The target is a DUF2288 domain-containing protein: MTDQTSTLYAKLLGETAQISWQELQPYFARGALLQVSAALDLVEAAQALAEDDRTKVAAWLGSGDLAKVDEARAEDFLARDPQLWAVVVAPWVLIQERGARTSSN

The starting antibody Fv, with heavy (HC) and light (LC) chains each numbered sequentially: VH: QVQLVQSGAEVKKPGSSVKVSCKASGGSFKFSGFHWVRQAPGQGLEYLGYIFPIDGDTNYNEKFKGRVTITADKSTSTAYMELSSLRSEDTAVYYCARRIITADDGYELYWGQGTMVTVSS VL: DVVMTQSPLSLPVTLGQPASISCRSSQSLEDIFGDNDLYWFQQRPGQSPRRLIYKASNRDSGVPDRFSGSGSGTDFTLKISRVEAEDVGVYYCMQQRGWRLTFGQGTKLEIK

Folding the sequences together gives this model.
């Protein structure tokens, strides 16, 4: 699919950073965290939110590829301390777990 | 079984300070937001400010010109609101309200019983 | 800051008749999930506020079905289909899209 509004995508890519769960906890407490599944490009998800692409966002919410971070997920992140990447699209912080490698067979 | 218990009523003189406590039980204290709201006799609800205990972040209604200070003590699960340089118009019931994020319904807002603060000469 | 404006501020109603309270926000309260972060509270004399409606249209547990909420975006309505004596009190709309809570001025419902 086209993801090439090159200026916005490049800007959001440059604003994407690795972050710890401890640094994300204040945003979790505010209800501002959205999790992006490993199946999606984090920056494409951020771009869709920034452009108010309601069709893409609704589809991802329905599939679970985009979801609010809940308390069960927060406890899992606290216990495992995985590699997380984040990009801000106010008022949201989109996060994606990295280090969830190829699943075992 | 979320419950908020506020400290008892206080009578204060103009120019003094009051510190109201709000002890929380149930849920995760550090992941809650704590809001302070007051209501003068016969008036509507007036927002004072909030704290998020996880990082100590606060925000205050500018109307109070730095007279309000909101704090939290995670070790005792207690939020505090201090209002200084009291005036007669600060006579009100002071409420704490706790915001808890839930997975299903968004969030819930739980209110304390209120603390009457009377400022009189 | 999101400004919340209620009307009317005073609402005398005959027992058994419907009542309607309007709330307007200065900004849209709709989030990406399609939920509107608009809440209705009832405050009976001498009591703490009680939540009636959450996310614009959902009745809280134990709230009679004569109460209903509707609206989206910036315009919201609380309706009472048949006012009873116990409904006397002040009704507030509240928003929570931001970190600060802001309230409407309140609507005092009285039996005339």
């Amino acid at each position: 699919m086209t993801d090439q509004t090159s200026t916005l995508y490049a800007k959001l890519l440059g604003e994407t950073a690795q972050i710890s769960w401890q640094e994300l906890q204040p945003y979790f407490a505010r209800g501002a965290l959205l999790q992006v599944s490993a199946a999606l490009d984090l920056v494409e998800a951020a771009q869709a939110l920034a452009e108010d692409d309601r069709t893409k966002v609704a589809a991802w919410l329905g599939s679970g590829d985009l979801a609010k971070v809940d308390e069960a997920r927060a406890e899992d992140f606290l216990a495992r301390d995985p590699q997380l990447w984040a990009v801000v699209v106010a008022p949201w912080v989109l996060i994606q777990e990295r280090g969830a490698r190829t699943s075992s067979n | 079984q979320v419950q908020l218990v506020q400290s008892g009523a206080e009578v204060k003189k103009p120019g003094s300070s009051v510190k109201v406590s709000c002890k929380a039980s149930g849920g995760s204290f550090k992941f809650s937001g704590f809001h302070w709201v007051r209501q003068a006799p016969g008036q509507g609800l007036e927002y004072l400010g909030y704290i998020f205990p996880i990082d100590g972040d606060t925000n205050y209604n500018e109307k109070f010109k730095g007279r309000v200070t909101i704090t939290a003590d995670k070790s005792t699960s207690t939020a505090y609101m201090e209002l200084s340089s009291l005036r007669s118009e600060d006579t009100a019931v002071y409420y704490c309200a706790r915001r808890i994020i839930t997975a299903d319904d968004g969030y819930e807002l739980y209110w304390g019983q209120g603390t009457m603060v009377t400022v009189s000469s | 800051d999101v400004v919340m404006t209620q009307s009317p501020l005073s609402l005398p109603v005959t027992l058994g008749q419907p009542a309607s309270i309007s709330c307007r926000s200065s900004q849209s309260l709709e989030d990406i999930f399609g939920d509107n972060d608009l809440y209705w509270f009832q405050q009976r004399p001498g009591q703490s506020p009680r939540r009636l409606i959450y996310k614009a249209s959902n009745r809280d547990s134990g709230v009679p079905d004569r109460f209903s909420g509707s609206g989206s975006g910036t315009d919201f309505t609380l309706k009472i289909s048949r006012v009873e004596a116990e409904d006397v009190g002040v009704y507030y709309c509240m928003q929570q899209r931001g970190w600060r809570l802001t309230f409407g001025q309140g609507t005092k419902l009285e039996i005339k």

All structures and outcomes here are computed predictions, untested by experiment.

## Mutant 1

Arginine in place of HC Phe52, with leucine in place of HC Asp55, gives a large predicted loss. Phe52 rests against target Ala29 and Arg30, while Asp55 touches target Pro26 and forms a salt bridge with Arg30. The mutant cannot be placed reliably, but removing an acid and adding a positive charge beside that arginine is plausibly unfavorable.

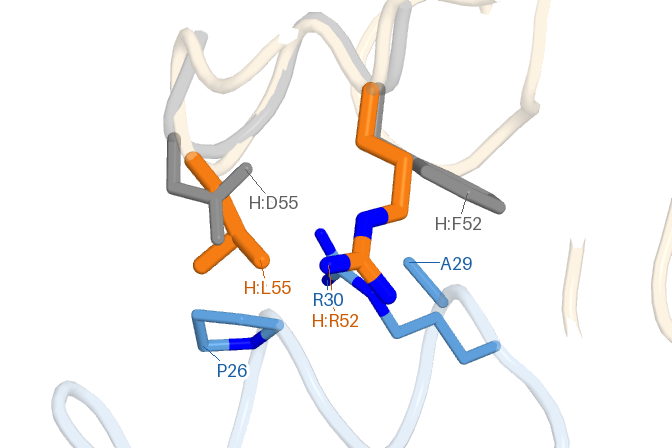
HC Phe52 to arginine and Asp55 to leucine, overlaid on the earlier pose, with old side chains gray, new ones orange, and target Pro26, Ala29 and Arg30 blue. Here and below, any dashes link polar atoms that lie close in one sampled model; the text counts only contacts that most of the models share.

## Mutant 2

With tyrosine in place of HC Asp55, isoleucine in place of LC Arg97 and aspartate in place of LC Trp99, the design ranks far lower. Asp55 and Trp99 both meet target Arg30, whereas Arg97 has no stable contact. Changing two partners of that arginine may be the cost, though no dependable pose emerges.

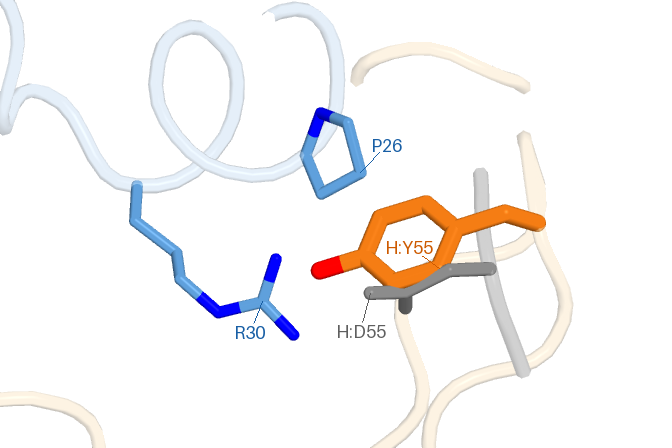
HC Asp55 to tyrosine, overlaid on the earlier pose by target Pro26 and Arg30.

## Mutant 3

Leucine in place of HC Phe31, methionine in place of HC Ile54 and isoleucine in place of HC Asp55 are predicted to weaken binding greatly. The original residues cover target Gln25, Pro26 and Phe28 and pair with Arg30. The mutant's placement is uncertain. Every mutant so far removes Asp55, which suggests that its charge matters without isolating it.

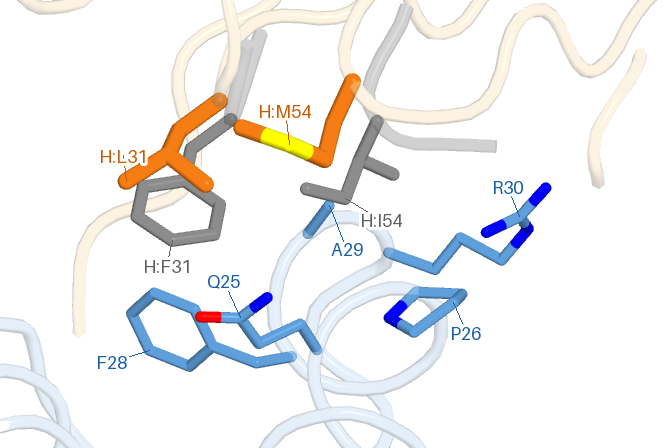
HC Phe31 to leucine and Ile54 to methionine, overlaid on the earlier pose by target Gln25, Pro26 and Phe28.

## Mutant 4

Valine in place of HC Thr102, leucine in place of LC Arg97 and phenylalanine in place of LC Trp99 bring a predicted gain. The smaller ring lies against target Arg30 as tryptophan does, and the other two positions have no consistent contact before or after. The contacts do not explain the gain. All three replacements carry forward.

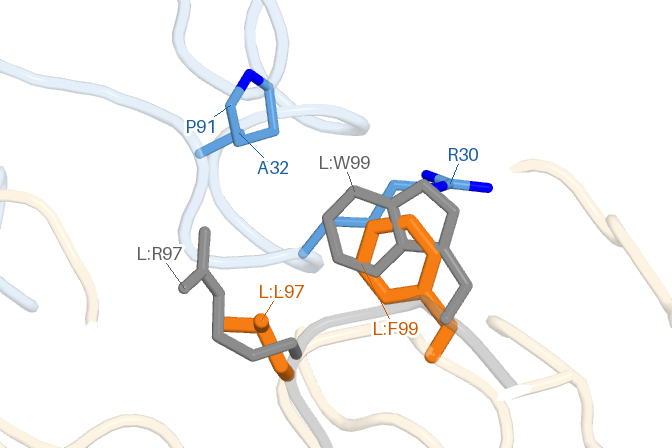
LC Trp99 to phenylalanine and Arg97 to leucine, with target Arg30, Ala32 and Pro91.

## Mutant 5

Threonine in place of HC Ser28, in CDR-H1, ranks higher and is kept. Serine has no lasting contact, but threonine hydrogen-bonds to target Glu75 and, through its backbone, to Glu71. HC Phe31 gains target Trp21 and Ala74 while leaving Ala29, HC Ile101 adds a backbone-to-backbone bond with target Glu71, and HC Asp55 leaves target Pro26. The branched side chain may steady the loop against this acidic helix.

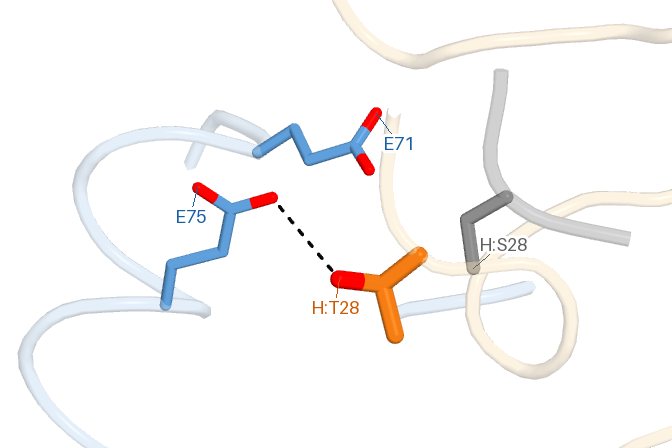
HC Ser28 to threonine, with target Glu71 and Glu75.

## Mutant 6

Phenylalanine in place of HC Tyr107, in CDR-H3, is a predicted loss. Tyrosine only grazes target Arg30, Gly31 and Lys68, and phenylalanine holds no contact. HC Phe31 loses target Trp21, HC Ile101 loses its bond to target Glu71, and LC Lys55 nears the like-charged target Lys68. The hydroxyl seems to help position the wider interface.

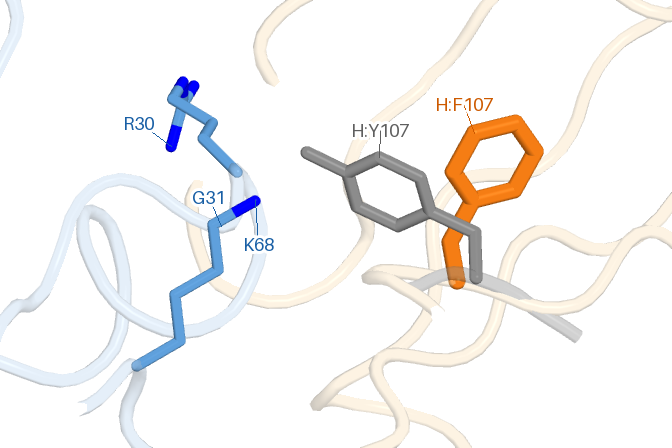
HC Tyr107 to phenylalanine, with target Arg30, Gly31 and Lys68.

## Mutant 7

Serine in place of HC Thr28, with phenylalanine in place of HC Tyr107, ranks lower than the best design so far. Position 28 loses its bonds to target Glu71 and Glu75, and position 107 its faint contacts. HC Phe31 leaves target Trp21 and Ala74, and HC Ile101 leaves target Phe28, although HC Asp55 regains target Pro26. The outcome agrees with the single replacements at both positions.

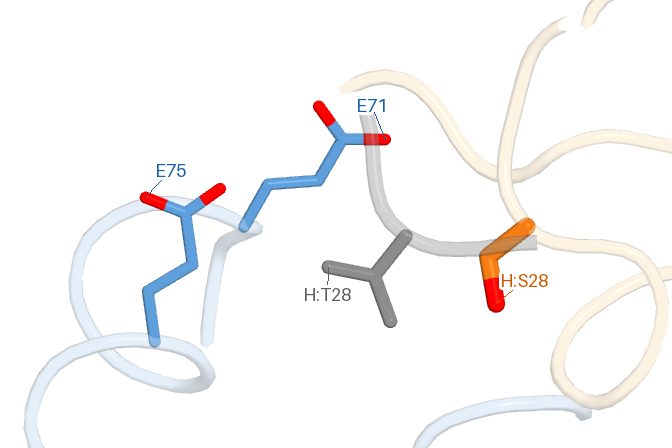
HC Thr28 to serine, with target Glu71 and Glu75.

## Mutant 8

Tyrosine in place of HC Phe31 and glutamine in place of LC Glu30 leave the ranking essentially unchanged, and neither is kept. Tyrosine hydrogen-bonds to target Trp21 and Gln25 but gives up packing against Trp21, Glu75 and Leu78. Target Glu71 gains a bond from HC Thr28 and loses one from HC Ile101. These exchanges may cancel. Neither residue at LC 30 engages the target steadily.

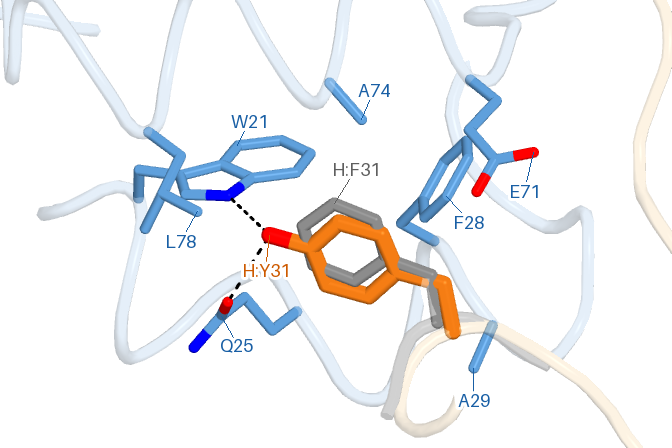
HC Phe31 to tyrosine, with target Trp21, Gln25, Phe28, Ala74 and Leu78.

## Mutant 9

Alanine in place of HC Gly33 and glutamate in place of LC Asp31 are predicted to strengthen binding, and both carry forward. Glutamate, one methylene longer, forms a salt bridge from CDR-L1 to target Lys68, where aspartate has no stable contact. HC 33 has none either way. The added reach is the likelier cause, though alanine could also stiffen its loop.

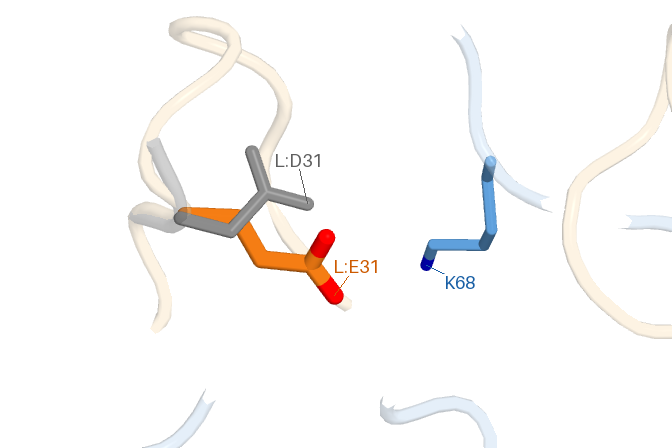
LC Asp31 to glutamate, with target Lys68.

## Mutant 10

With tyrosine in place of HC Phe52 and phenylalanine in place of HC Tyr107, the mutant ranks lower. Either ring at 52 covers target Ala29 and Arg30. In the best design so far, Tyr107 hydrogen-bonds to target Lys68, which phenylalanine cannot do. That missing bond probably contributes, despite a new contact between LC Phe33 and target Leu49.

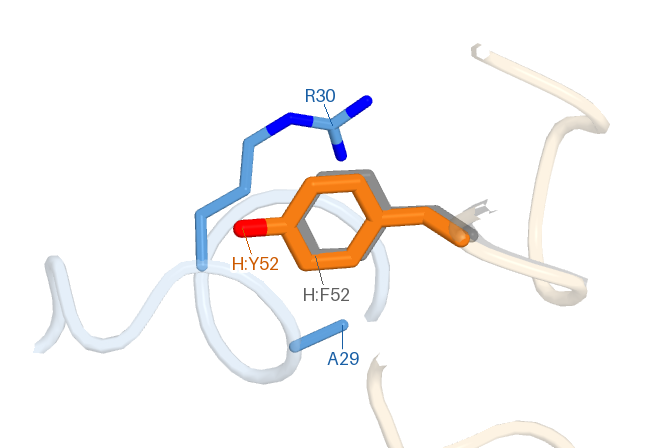
HC Phe52 to tyrosine, with target Ala29 and Arg30.

## Mutant 11

Glutamine in place of HC Ile54 and tyrosine in place of HC Ile101 produce a large predicted loss. Ile54 sits against target Gln25 and Pro26, while Ile101 meets target Phe28 and Asp70 and bonds to the Glu71 backbone. Added polarity at the first site or bulk at the second could be responsible, but there is no trustworthy pose to distinguish them.

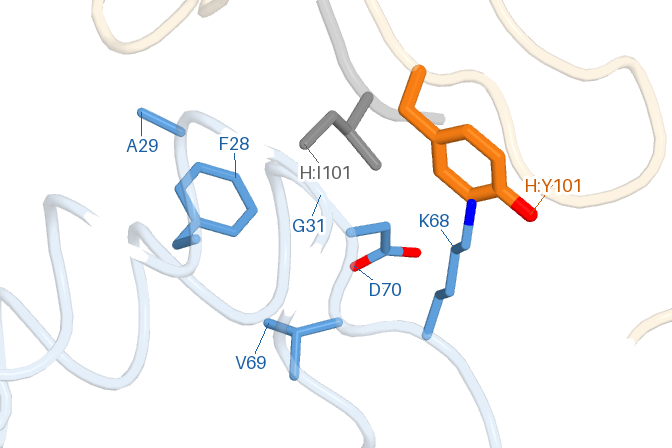
HC Ile101 to tyrosine, with target Phe28, Val69 and Asp70.

## Mutant 12

Tyrosine in place of HC Phe52, isoleucine in place of HC Val102 and proline in place of HC Ala103 rank lower. Position 52 keeps its contacts, and 102 still just brushes target Asp70. Proline stays against Asp70 but loses alanine's backbone hydrogen bond to it. Proline has no amide hydrogen to donate, which may explain the loss.

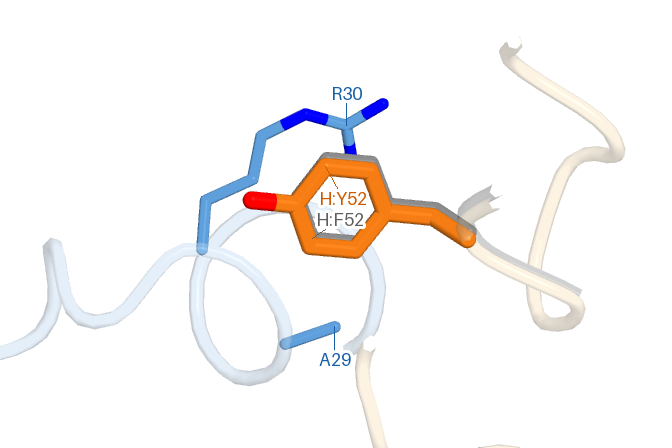
HC Phe52 to tyrosine, beside target Ala29 and Arg30.

## Mutant 13

Combining tyrosine in place of HC Phe52, leucine in place of HC Ile101 and proline in place of HC Ala103 is predicted to weaken binding sharply. Tyrosine and proline behave as in mutant 12. Leucine retains target Phe28 but loses Asp70 and the backbone bond with Glu71. The steeper drop suggests that isoleucine's branching near the backbone helps seat CDR-H3.

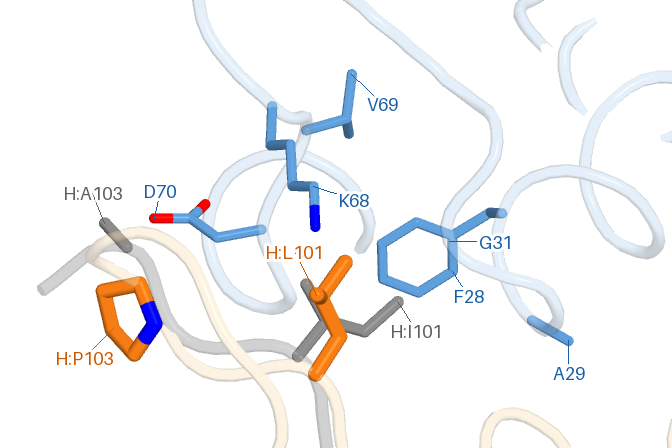
HC Ile101 to leucine and Ala103 to proline, with target Phe28, Val69 and Asp70.

## Mutant 14

Leucine in place of HC Phe31, lysine in place of LC Ile32 and tryptophan in place of LC Phe99 give a predicted loss. Leucine keeps target Gln25 and Phe28 but misses Trp21, Glu71, Ala74, Glu75 and Leu78. Lysine trades packing against target Trp92 for glancing contact with it, Leu49 and Asp52, while tryptophan stays on target Arg30. HC Thr28 and Ala103 lose their respective bonds to target Glu75 and Asp70, although HC Asp105 gains target Lys68. Thinner packing is a likely cause, with no single replacement isolated.

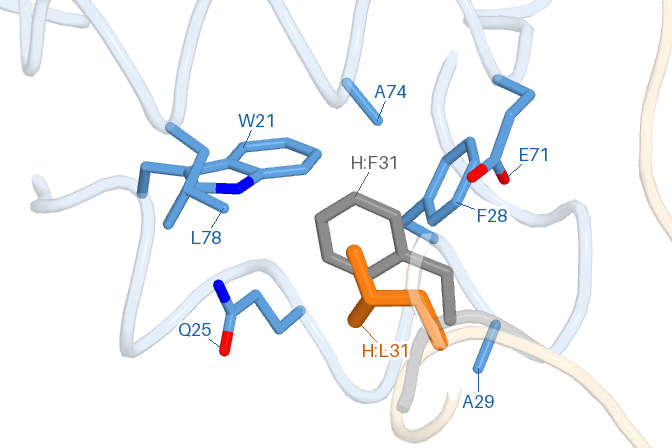
HC Phe31 to leucine, with target Trp21, Gln25, Phe28, Ala74 and Leu78.

## Mutant 15

Serine in place of HC Ile54, in CDR-H2, ranks far lower. The small polar side chain keeps target Pro26 but loses Gln25. New contacts from HC Lys30 to target Gln25 and HC Asp55 to target Pro26 do not compensate, so this helix surface appears to need hydrophobic bulk.

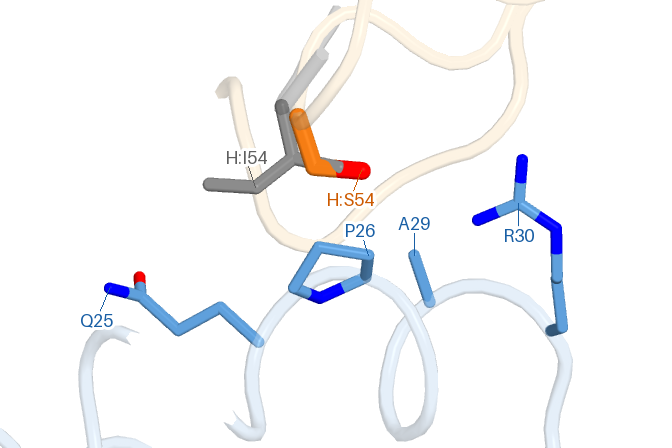
HC Ile54 to serine, with target Gln25 and Pro26.

## Mutant 16

Tyrosine in place of HC Phe52, asparagine in place of HC Arg99 and leucine in place of HC Ile101 cause a large predicted loss. Arg99 hydrogen-bonds to the backbone of target Ala29, which the shorter asparagine may not reach. The other two replacements also occur in mutant 13, and with no reliable pose the effects cannot be separated.

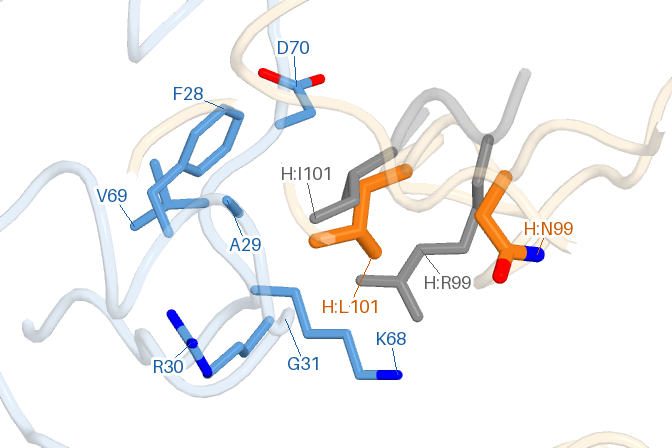
HC Ile101 to leucine and Arg99 to asparagine, with target Phe28, Ala29 and Asp70.

## Mutant 17

Valine in place of HC Phe52 is predicted to weaken binding greatly. It scarcely reaches target Ala29 and Arg30, which the ring covers, and HC Arg99 loses its bond to target Ala29. Hydrophobicity alone seems insufficient without a broad aromatic face.

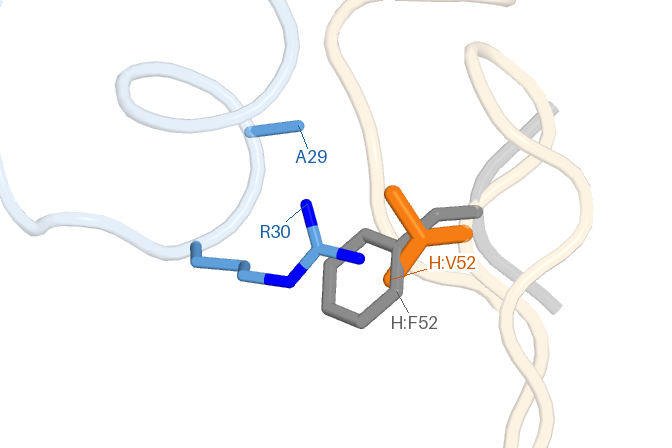
HC Phe52 to valine, with target Ala29 and Arg30.

## Mutant 18

Histidine in place of HC Thr28 ranks lower. It touches and hydrogen-bonds to target Glu75 but lacks threonine's backbone bond to Glu71, and HC Phe31 loses target Trp21, Glu71 and Ala74. As with serine, a side chain able to hydrogen-bond seems insufficient without threonine's shape.

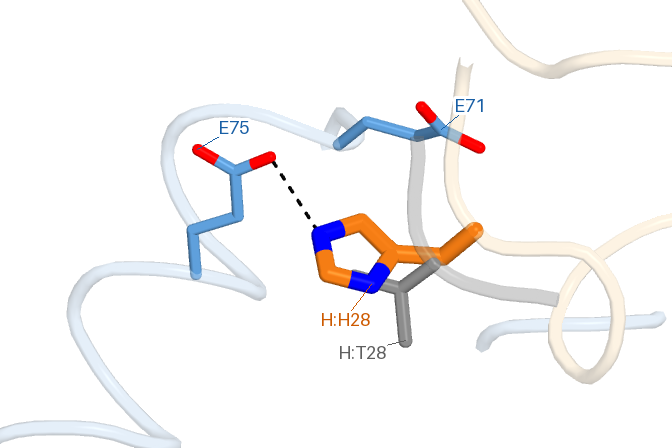
HC Thr28 to histidine, with target Glu71 and Glu75.

## Final design and target preferences

Mutant 9 is the best overall and ranks far higher than the start. It carries HC Thr28, Ala33 and Val102 with LC Glu31, Leu97 and Phe99, and its interface is predicted with confidence.

Final sequence: VH: QVQLVQSGAEVKKPGSSVKVSCKASGGTFKFSAFHWVRQAPGQGLEYLGYIFPIDGDTNYNEKFKGRVTITADKSTSTAYMELSSLRSEDTAVYYCARRIIVADDGYELYWGQGTMVTVSS VL: DVVMTQSPLSLPVTLGQPASISCRSSQSLEEIFGDNDLYWFQQRPGQSPRRLIYKASNRDSGVPDRFSGSGSGTDFTLKISRVEAEDVGVYYCMQQLGFRLTFGQGTKLEIK

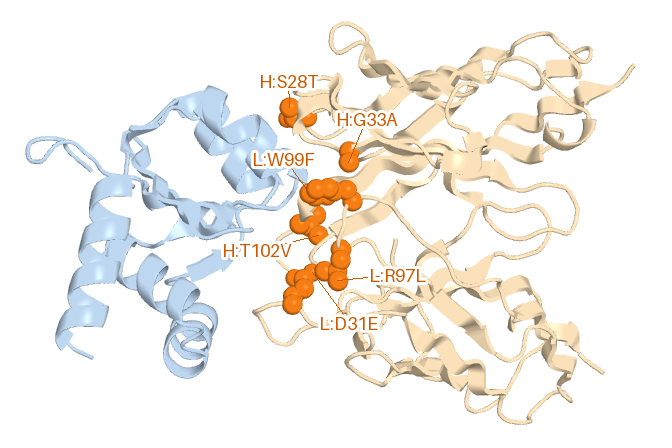
The final complex, with the target pale blue, the binder pale orange and side chains that differ from the start as orange spheres.

The predictions favor closely fitted hydrophobic side chains along the target stretch from Trp21 to Arg30. They prefer an aromatic ring at HC 31, where phenylalanine spans across to target Ala74 and Leu78 and tyrosine appears tolerated, along with phenylalanine at HC 52 and isoleucine at HC 54 and 101. Target Arg30 is best met by the acids HC Asp55 and Asp57 and the ring of LC Phe99, while LC Ile32 and Phe33 cover target Trp92, Leu34 and Leu61. HC Asp57 and LC Phe33 are never varied, so their case rests on modelled contacts.

The favored polar partners are HC Thr28 for target Glu71 and Glu75, and HC Tyr107 and LC Glu31 for target Lys68. Hydrogen bonds involving the backbone also tie HC Arg99, Ile101 and Ala103 to target Ala29, Glu71 and Asp70, respectively.

Single replacements argue against small side chains at HC 52 or 54, serine or histidine at HC 28, and removing the hydroxyl at HC 107. Combined replacements argue, less firmly, against losing the acid at HC 55, leucine at HC 31, leucine or tyrosine at HC 101, and proline at HC 103.